# Designing a nanobody against a WYL domain-containing protein

The target is a WYL domain-containing protein from a Pseudomonadota bacterium, and the sequence shown may be just one domain of it. The site combines a helix near the start of the chain with a strand and loop near its end. The binder is a nanobody of 119 residues.

Target sequence: MVTGQLLQAIAERRIISFRYGGYTRIGEPHVLGEYRGTVQLLFYQTAGQSASGRLPEWRRFNVDGISALELTDQHFPAGRSSPGSQHSKWDKQYAYVP

Starting nanobody: EVQLVESGGGVVQPGGSLRLSCAASGSISSINIMAWYRQAPGKQRELVALINDDDIINSADSVKGRFTISRVNAKDTVYLQMNSLRPEDTALYYCYMQRIVGGVWIEYWGQGTLVTVSS

Modelled complex:
């Protein structure tokens, strides 16, 4: 289950890879939660592709659109700040990196 | 000083069952994640199963359908029901709990309980 794998990735601070919107996304999963009726992932994308081409970049993804999820053996440190308090702007957090 | 205390390990024949328990020695509010990890001789520690505060679960592929994690938040306790045990499940099983207070992760590890599966 993607949601359970994302819980593990966040709890262990693992770099992950997945497909979303036709692009491969690689980076740091920070928050798994609910916001405005959808389950979303707050993600710091460090590699792969995006429509804008900007990297690294903070992105929110609807978990329903995530496929081909893989947890890598690489880890990231806690404490990376997001703009606009995105780490705390949730209706419910299932897991998060402070 | 909160400590995690595991119990329920032991020696069991292949196909047998064990139930591991882990309780915190004091009250821990706001536990985000409870989990079981294991380490076999000569191998790296691996996740067996984890569960969050909303009972969302992830388990290693090697134990899916055989092992079940559960938690009792009022008792700061996590369980691992292990069924259909195999010799490759032989390992030291560690309890893990994680909480976040004031933006800081606090992680707790048990000392481990040994599970040996042999005929």
């Amino acid at each position: 289950m993607v949601t359970g794998q994302l819980l593990q990735a966040i709890a262990e601070r693992r770099i992950i890879s997945f497909r979303y919107g036709g692009y491969t996304r690689i980076g740091e999963p920070h928050v798994l939660g609910e916001y405005r009726g959808t389950v979303q992932l707050l993600f710091y994308q460090t590699a792969g592709q995006s429509a804008s081409g900007r990297l690294p970049e903070w992105r929110r993804f609807n978990v329903d659109g995530i496929s081909a999820l893989e947890l890598t053996d690489q880890h990231f440190p806690a404490g990376r700040s997001s703009p606009g308090s995105q780490h705390s702007k949730w209706d419910k957090q299932y897991a998060y990196v402070p | 000083e909160v400590q995690l205390v595991e119990s329920g390990g032991g020696v069991v024949q292949p196909g047998g069952s064990l139930r591991l328990s882990c309780a915190a020695s004091g009250s821990i509010s706001s536990i985000n994640i409870m989990a079981w990890y294991r380490q076999a001789p000569g191998k790296q520690r691996e996740l067996v199963a984890l569960i969050n505060d909303d009972d969302i679960i992830n388990s290693a592929d090697s134990v899916k359908g055989r092992f079940t994690i559960s938690r009792v938040n009022a008792k700061d306790t996590v369980y691992l029901q292990m069924n259909s045990l195999r010799p490759e499940d032989t390992a030291l099983y560690y309890c893990y709990m994680q909480r976040i207070v004031g933006g800081v992760w606090i992680e707790y590890w048990g000392q481990g309980t040994l599970v040996t599966v042999s005929s």

Numbering runs sequentially along each chain rather than following an antibody scheme. All structures here are computed, as is every verdict on whether binding rises, falls or holds. Each variant is made from the best design so far, called the parent, and compared with it. Replacements are always in the binder.

## 1. Positions 98 and 105

Q: Would the binder bind better or worse after changing glutamine 98 to methionine and tryptophan 105 to glutamine, both in CDR3?

A: Far worse, by prediction. In the parent, Gln98 hydrogen-bonds to the backbone of target Ala11, while Trp105 lies against target Ala11, Arg13, Val97 and Pro98. Methionine lacks the amide for that bond, and glutamine offers less nonpolar surface than tryptophan. The variant cannot be placed reliably on the target, and either replacement could be responsible.

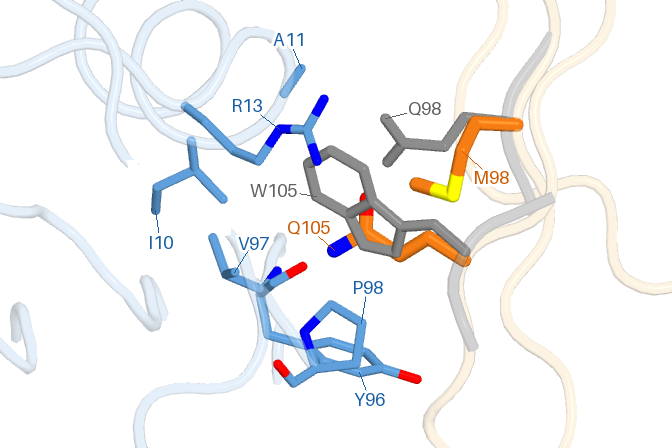
Glutamine 98 to methionine and tryptophan 105 to glutamine, overlaid on the parent's pose near target Ala11, Arg13 and Pro98, with old side chains gray, new ones orange and target residues blue. In every panel, a dashed line is a polar contact in that particular model; only those that persist from model to model count as bonds in the text.

## 2. Position 58

Q: How is binding affected by changing asparagine 58 to tyrosine in CDR2?

A: Very negatively, the prediction says. Asn58 sits against Gly4 and Gln5 of the target helix and hydrogen-bonds to its Gln8. With tyrosine, no dependable binding arrangement emerges. A long aromatic side chain may not fit so close to the helix.

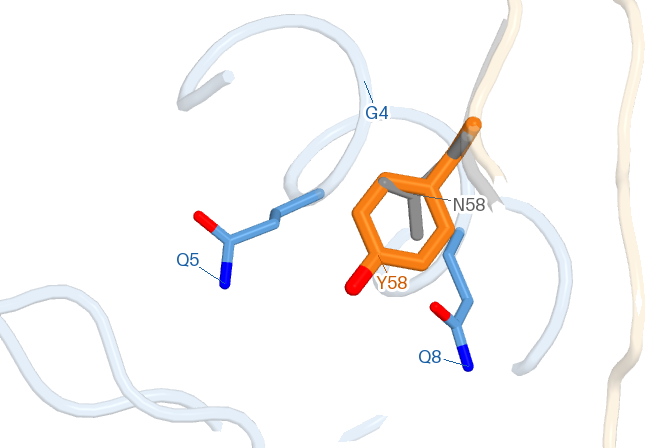
Asparagine 58 to tyrosine, overlaid on the parent's pose beside target Gly4, Gln5 and Gln8.

## 3. Position 52

Q: Is the asparagine 52 to alanine variant, in CDR2, worth pursuing for binding?

A: No, it is predicted to bind far worse. Asn52 links both parts of the site, touching target Leu7 in the helix and hydrogen-bonding to the backbone of target Tyr94 in the strand. Alanine's methyl group cannot make that bond, which may be why the variant's placement becomes uncertain.

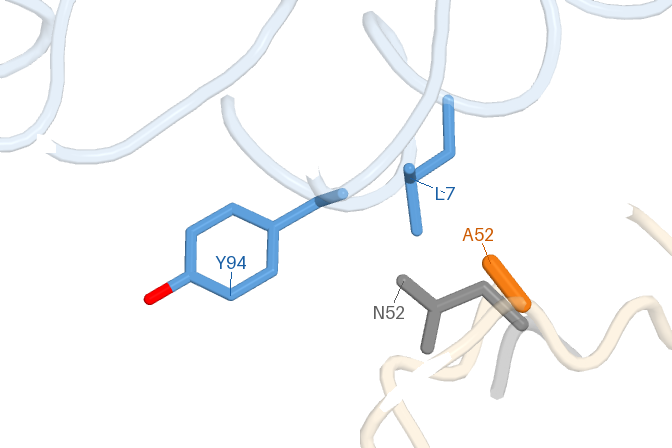
Asparagine 52 to alanine, with target Leu7 and Tyr94.

## 4. Positions 52 and 57

Q: Would binding be better or worse after changing asparagine 52 to threonine and isoleucine 57 to asparagine in CDR2?

A: Much worse, as modelled, with no trustworthy complex. Threonine can hydrogen-bond, but its shorter side chain may not reach the backbone of target Tyr94 as Asn52 does. Ile57 only grazes target Gly4 and Leu7 in the parent, though its replacement could also contribute.

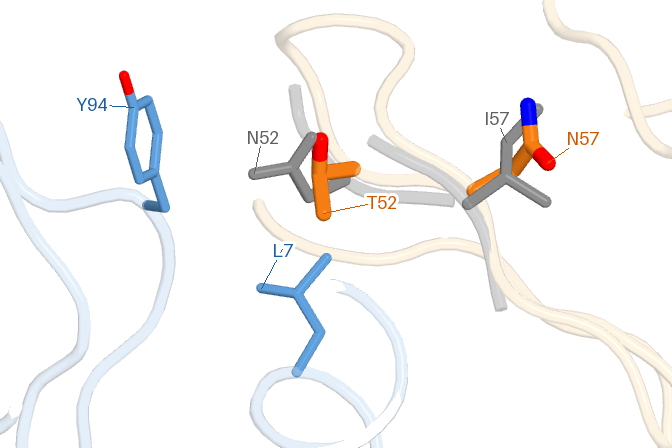
Asparagine 52 to threonine and isoleucine 57 to asparagine, overlaid on the parent's pose near target Leu7 and Tyr94.

## 5. Position 58

Q: What does changing asparagine 58 to histidine do to binding?

A: It is predicted to weaken it. His58 keeps the contacts with target Gly4 and Gln5 and the hydrogen bond to Gln8, and now also leans on Gln8. However, binder Asn52 loses touch with target Leu7, and binder Ile56 with target Thr3. The ring seems to fit at the expense of its CDR2 neighbours.

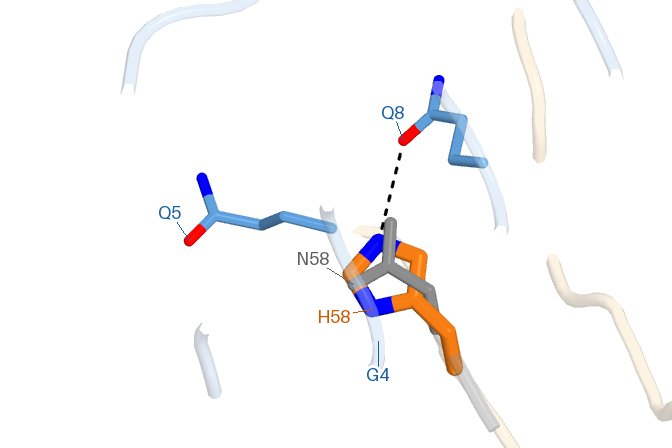
Asparagine 58 to histidine, with target Gly4, Gln5 and Gln8.

## 6. Positions 52 and 100

Q: Is a variant combining asparagine 52 to valine with isoleucine 100 to phenylalanine worth pursuing?

A: No, its predicted binding is far poorer, and its position on the target is unresolved. Valine cannot reproduce Asn52's bond to the backbone of target Tyr94. In CDR3, phenylalanine adds bulk where Ile100 rests against target Tyr96 and Pro98. The two effects cannot be separated here.

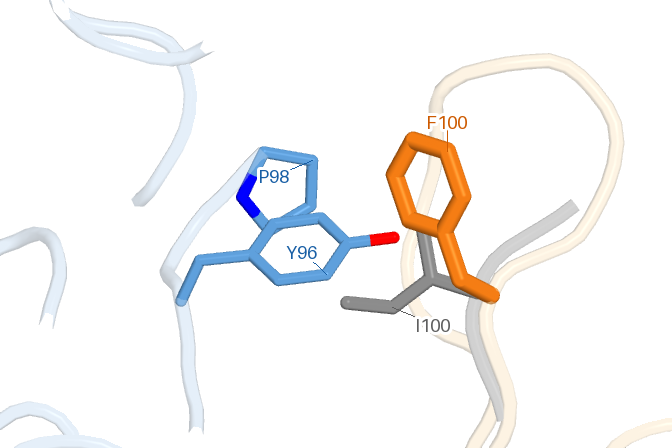
Isoleucine 100 to phenylalanine, overlaid on the parent's pose beside target Tyr96 and Pro98.

## 7. Position 52

Q: Would the binder do better or worse after changing asparagine 52 to leucine?

A: Far worse is the prediction, with no reliable fit to the target. Leucine resembles asparagine in size and branching and might suit target Leu7, but it has no polar group for the backbone of target Tyr94. Together with the alanine variant, this suggests that the amide matters beyond filling space.

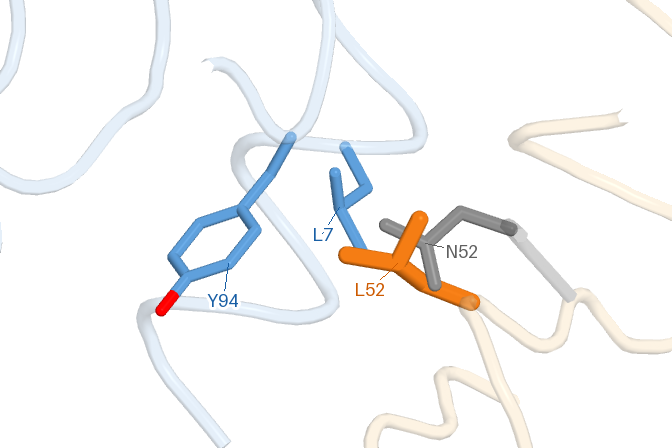
Asparagine 52 to leucine, with target Leu7 and Tyr94.

## 8. Positions 58 and 103

Q: How is binding affected by changing asparagine 58 to serine and, in CDR3, glycine 103 to tyrosine?

A: Predicted binding falls sharply. Ser58 touches target Gly4 and hydrogen-bonds to its backbone, but gives up target Gln5 and the bond to Gln8. Binder Leu50 loses Gln8 too. Tyr103, like the glycine, only brushes target Pro98. Losing hold of Gln8 is a plausible cause, but removing a glycine could also strain CDR3.

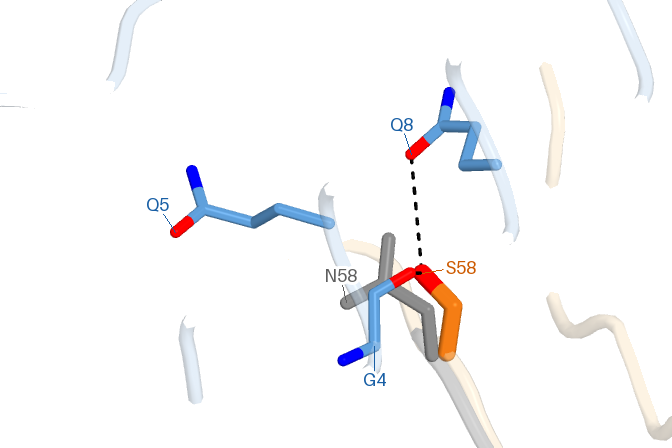
Asparagine 58 to serine, with target Gly4, Gln5 and Gln8.

## 9. Position 56

Q: Is the isoleucine 56 to tyrosine variant, in CDR2, worth pursuing?

A: No, it is expected to bind much worse. Ile56 nestles among target Thr3, Leu7 and Tyr94, where helix and strand meet. Tyrosine is longer, flatter and polar at its tip, and probably suits that space poorly. The modelling finds no convincing complex.

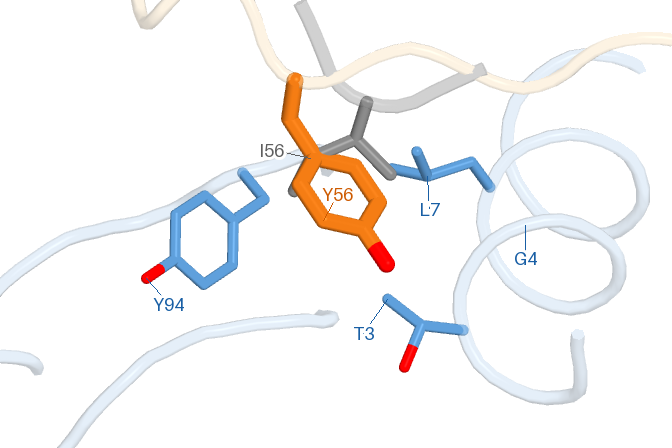
Isoleucine 56 to tyrosine, with target Thr3, Gly4, Leu7 and Tyr94.

## 10. Position 50

Q: Would binding be better or worse after changing leucine 50 to tryptophan in CDR2?

A: Far worse, according to the prediction. Leu50 lies against target Leu7 and Gln8, and the tryptophan variant has no well-defined place on the target. Its double ring may be too large to sit against the helix without displacing the surrounding contacts.

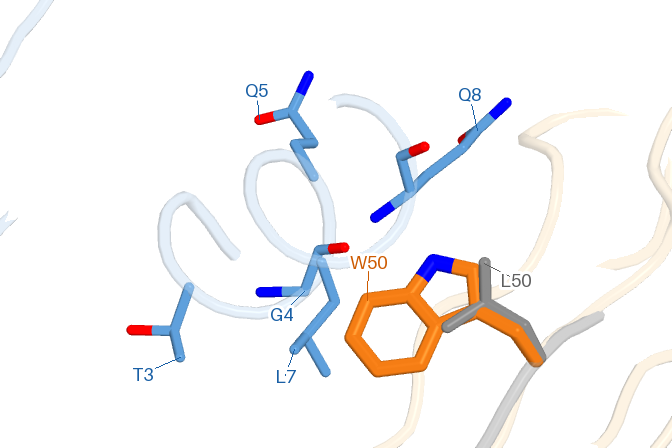
Leucine 50 to tryptophan, overlaid on the parent's pose near target Gly4, Leu7 and Gln8.

## 11. Positions 53 and 54

Q: How is binding affected by changing aspartate 53 to asparagine and aspartate 54 to tyrosine in CDR2?

A: Positively, by prediction. Asp54 touches target Lys92 and Tyr94 and forms a salt bridge with the lysine. Tyr54 gives up the bridge but keeps both neighbours, and its ring may cover the lysine's hydrocarbon chain and the target's aromatic ring more effectively. Position 53 has no steady target contact before or after, but it also sheds a negative charge, so the credit belongs to the pair. This variant becomes the parent.

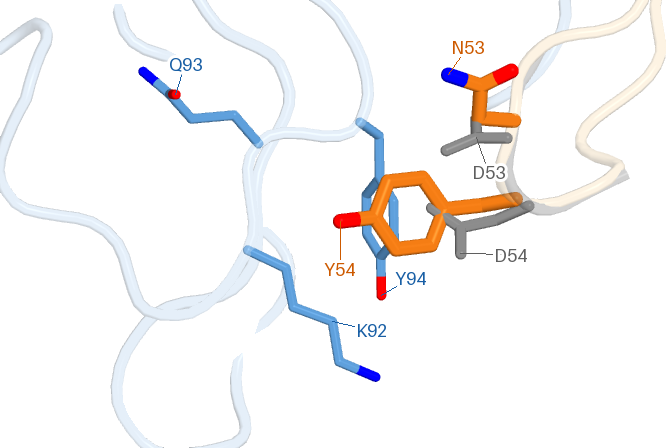
Aspartate 53 to asparagine and aspartate 54 to tyrosine, with target Lys92, Gln93 and Tyr94.

## 12. Position 105

Q: Is the tryptophan 105 to leucine variant worth pursuing?

A: Yes, it is predicted to bind better. Leu105 keeps target Arg13 and Pro98 while releasing Ala11 and Val97, and new contacts appear elsewhere. Binder Asn32 in CDR1 meets target Ala95 and hydrogen-bonds to the backbone of Tyr96, and binder Glu107 forms a salt bridge with target Arg13. The smaller side chain may let the loops settle closer. Leu105 joins Asn53 and Tyr54 in the new parent.

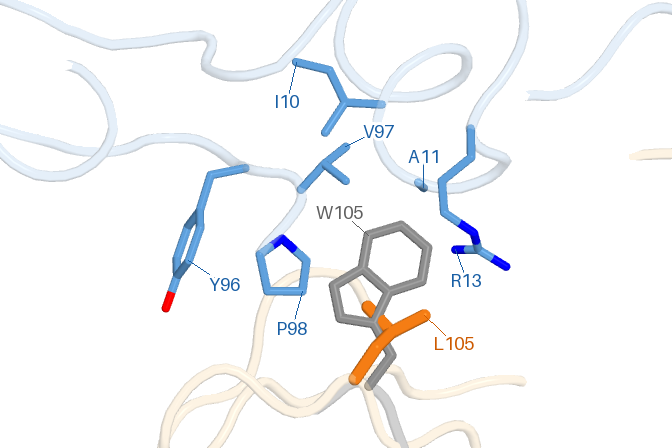
Tryptophan 105 to leucine, with target Ala11, Arg13, Val97 and Pro98.

## 13. Position 105

Q: Would the binder bind better or worse after changing leucine 105 to isoleucine?

A: Neither, predicted binding is similar. Ile105 touches the same target Arg13 and Pro98, although binder Ile56 slips away from target Thr3. The position appears to accept either shape of medium-sized nonpolar side chain. The parent keeps leucine.

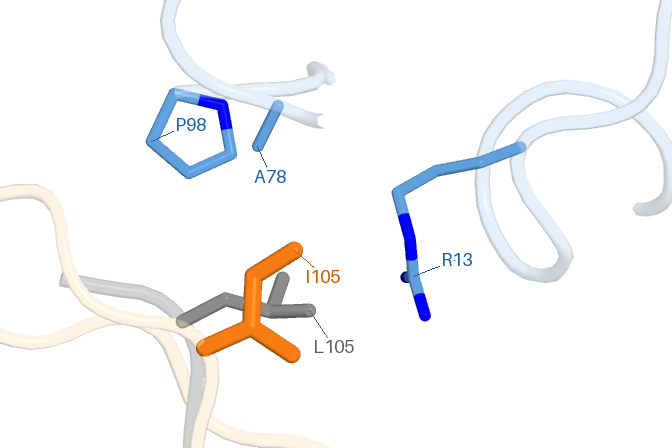
Leucine 105 to isoleucine, with target Arg13, Ala78 and Pro98.

## 14. Position 32

Q: How is binding affected by changing asparagine 32 to histidine in CDR1?

A: It isn't, really, as far as the prediction goes. His32 preserves the contact with target Ala95 and the hydrogen bond to the backbone of Tyr96, and adds packing against Tyr96 without evident benefit. Either polar side chain seems able to do the job, and Asn32 stays.

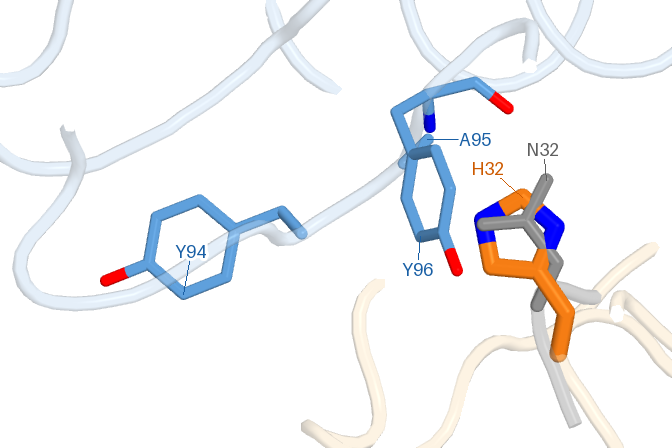
Asparagine 32 to histidine, with target Tyr94, Ala95 and Tyr96.

## 15. Position 54

Q: Is the tyrosine 54 to glutamine variant worth pursuing?

A: No, it is predicted to bind worse. Gln54 stays against target Tyr94 and gains a hydrogen bond to the backbone of Gln93, but leaves Lys92. Binder Asn32 loses its hold on target Ala95 and Tyr96, and binder Ile56 loses target Thr3. The ring may help seat the nanobody so that those other contacts can form.

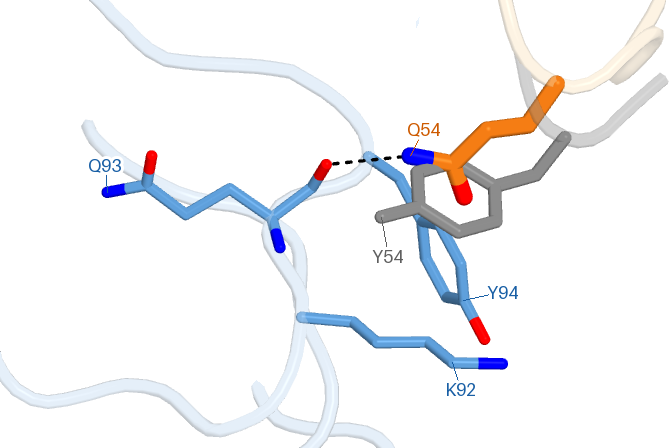
Tyrosine 54 to glutamine, with target Lys92, Gln93 and Tyr94.

## 16. Position 50

Q: Would binding be better or worse after changing leucine 50 to serine?

A: Much worse, as computed, and the binding arrangement is left in doubt. Small, polar serine probably cannot cover target Leu7 and Gln8 as Leu50 does. Taken with the tryptophan variant, this points to a need for a nonpolar side chain of moderate size.

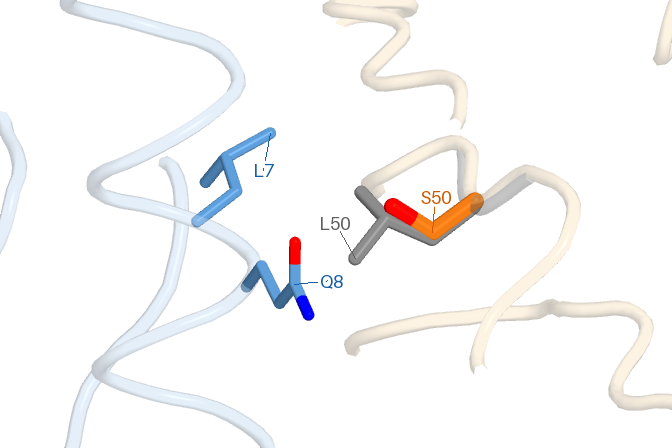
Leucine 50 to serine, overlaid on the parent's pose beside target Leu7 and Gln8.

## 17. Position 50

Q: How does changing leucine 50 to tryptophan affect binding in the parent that now carries Asn53, Tyr54 and Leu105?

A: Very negatively again, in the prediction. Leu50 still rests against target Leu7 and Gln8, and tryptophan still yields no credible complex. The replacements elsewhere do not appear to have made room for it.

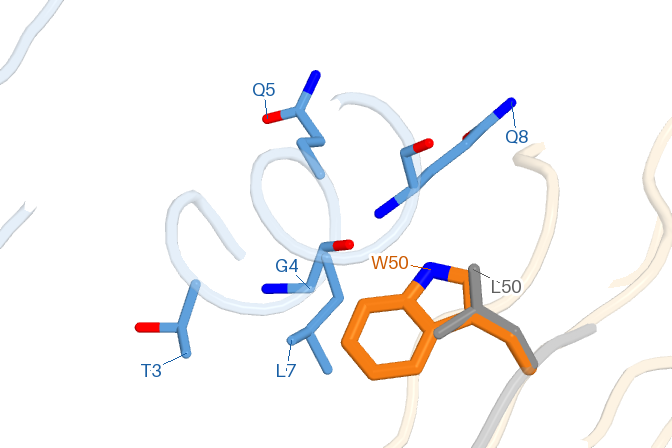
Leucine 50 to tryptophan, overlaid on the current parent's pose near target Gly4, Leu7 and Gln8.

## 18. Positions 98 and 100

Q: Is a variant combining glutamine 98 to tryptophan with isoleucine 100 to phenylalanine worth pursuing?

A: No, it is expected to bind far worse and cannot be positioned with any certainty. Tryptophan removes the amide that bonds to the backbone of target Ala11, while phenylalanine enlarges the side chain facing target Tyr96 and Pro98. These rings may crowd CDR3, but neither is tested alone.

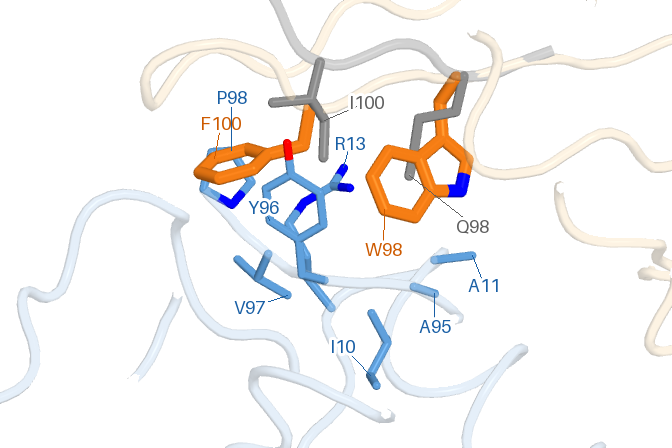
Glutamine 98 to tryptophan and isoleucine 100 to phenylalanine, overlaid on the parent's pose near target Ala11, Tyr96 and Pro98.

## 19. Position 54

Q: Would the binder bind better or worse after changing tyrosine 54 to arginine?

A: Worse, by prediction. Arg54 keeps target Lys92 and Tyr94 and adds a hydrogen bond to the backbone of Gln93. Yet, as with glutamine, binder Asn32 loses target Ala95 and Tyr96, and binder Ile56 loses target Thr3. A positive charge beside the lysine may be unfavorable, but the shared losses suggest that flexible polar chains substitute poorly for the ring.

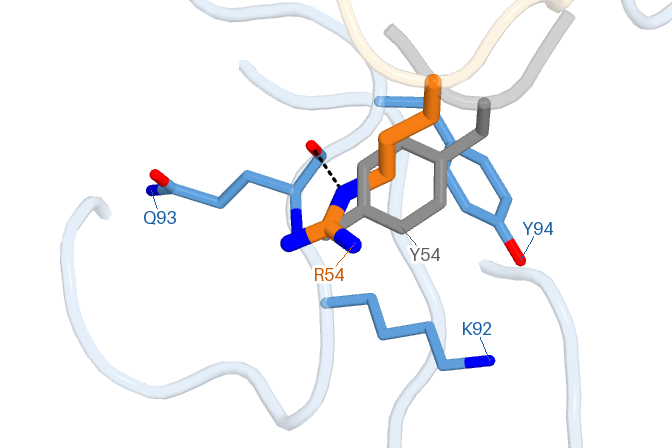
Tyrosine 54 to arginine, with target Lys92, Gln93 and Tyr94.

## What this target wants from a binder

The best design is variant 12, carrying aspartate 53 to asparagine, aspartate 54 to tyrosine and tryptophan 105 to leucine. It is predicted to bind far better than the starting nanobody, and its interface is modelled with confidence.

Final nanobody: EVQLVESGGGVVQPGGSLRLSCAASGSISSINIMAWYRQAPGKQRELVALINNYDIINSADSVKGRFTISRVNAKDTVYLQMNSLRPEDTALYYCYMQRIVGGVLIEYWGQGTLVTVSS

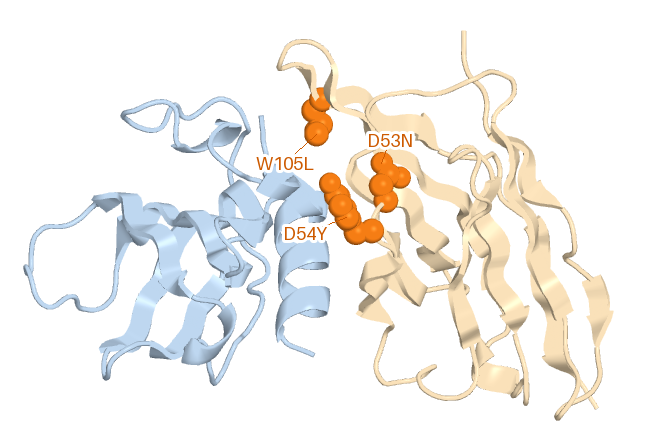
The whole final complex, with the target pale blue, the binder pale orange and side chains that differ from the start shown as orange spheres.

The predictions favor a close-fitting CDR2. Binder Leu50 and Ile56 supply medium-sized nonpolar side chains around target Leu7, while the small amides of Asn52 and Asn58 bond to the backbone of target Tyr94 and to Gln8, respectively. Against target Lys92 and Tyr94, tyrosine is the favored residue at binder position 54, tested with Asn53 alongside.

Elsewhere, they favor leucine or isoleucine at binder position 105, against target Arg13 and Pro98, and asparagine or histidine at 32, bonding to the backbone of target Tyr96. Binder Gln98 and Ile100 look sensible to keep, although they are only ever replaced together with other residues. Binder Ile33, Tyr37 and Leu47 contact the target helix and Glu107 pairs with target Arg13, but none of these is varied.

The predictions argue against rings at binder positions 50, 56 and 58, serine at 50, loss of the amide at 52, and glutamine or arginine at 54. They also caution against accepting a new local hydrogen bond when it comes at the cost of contacts across the rest of the interface.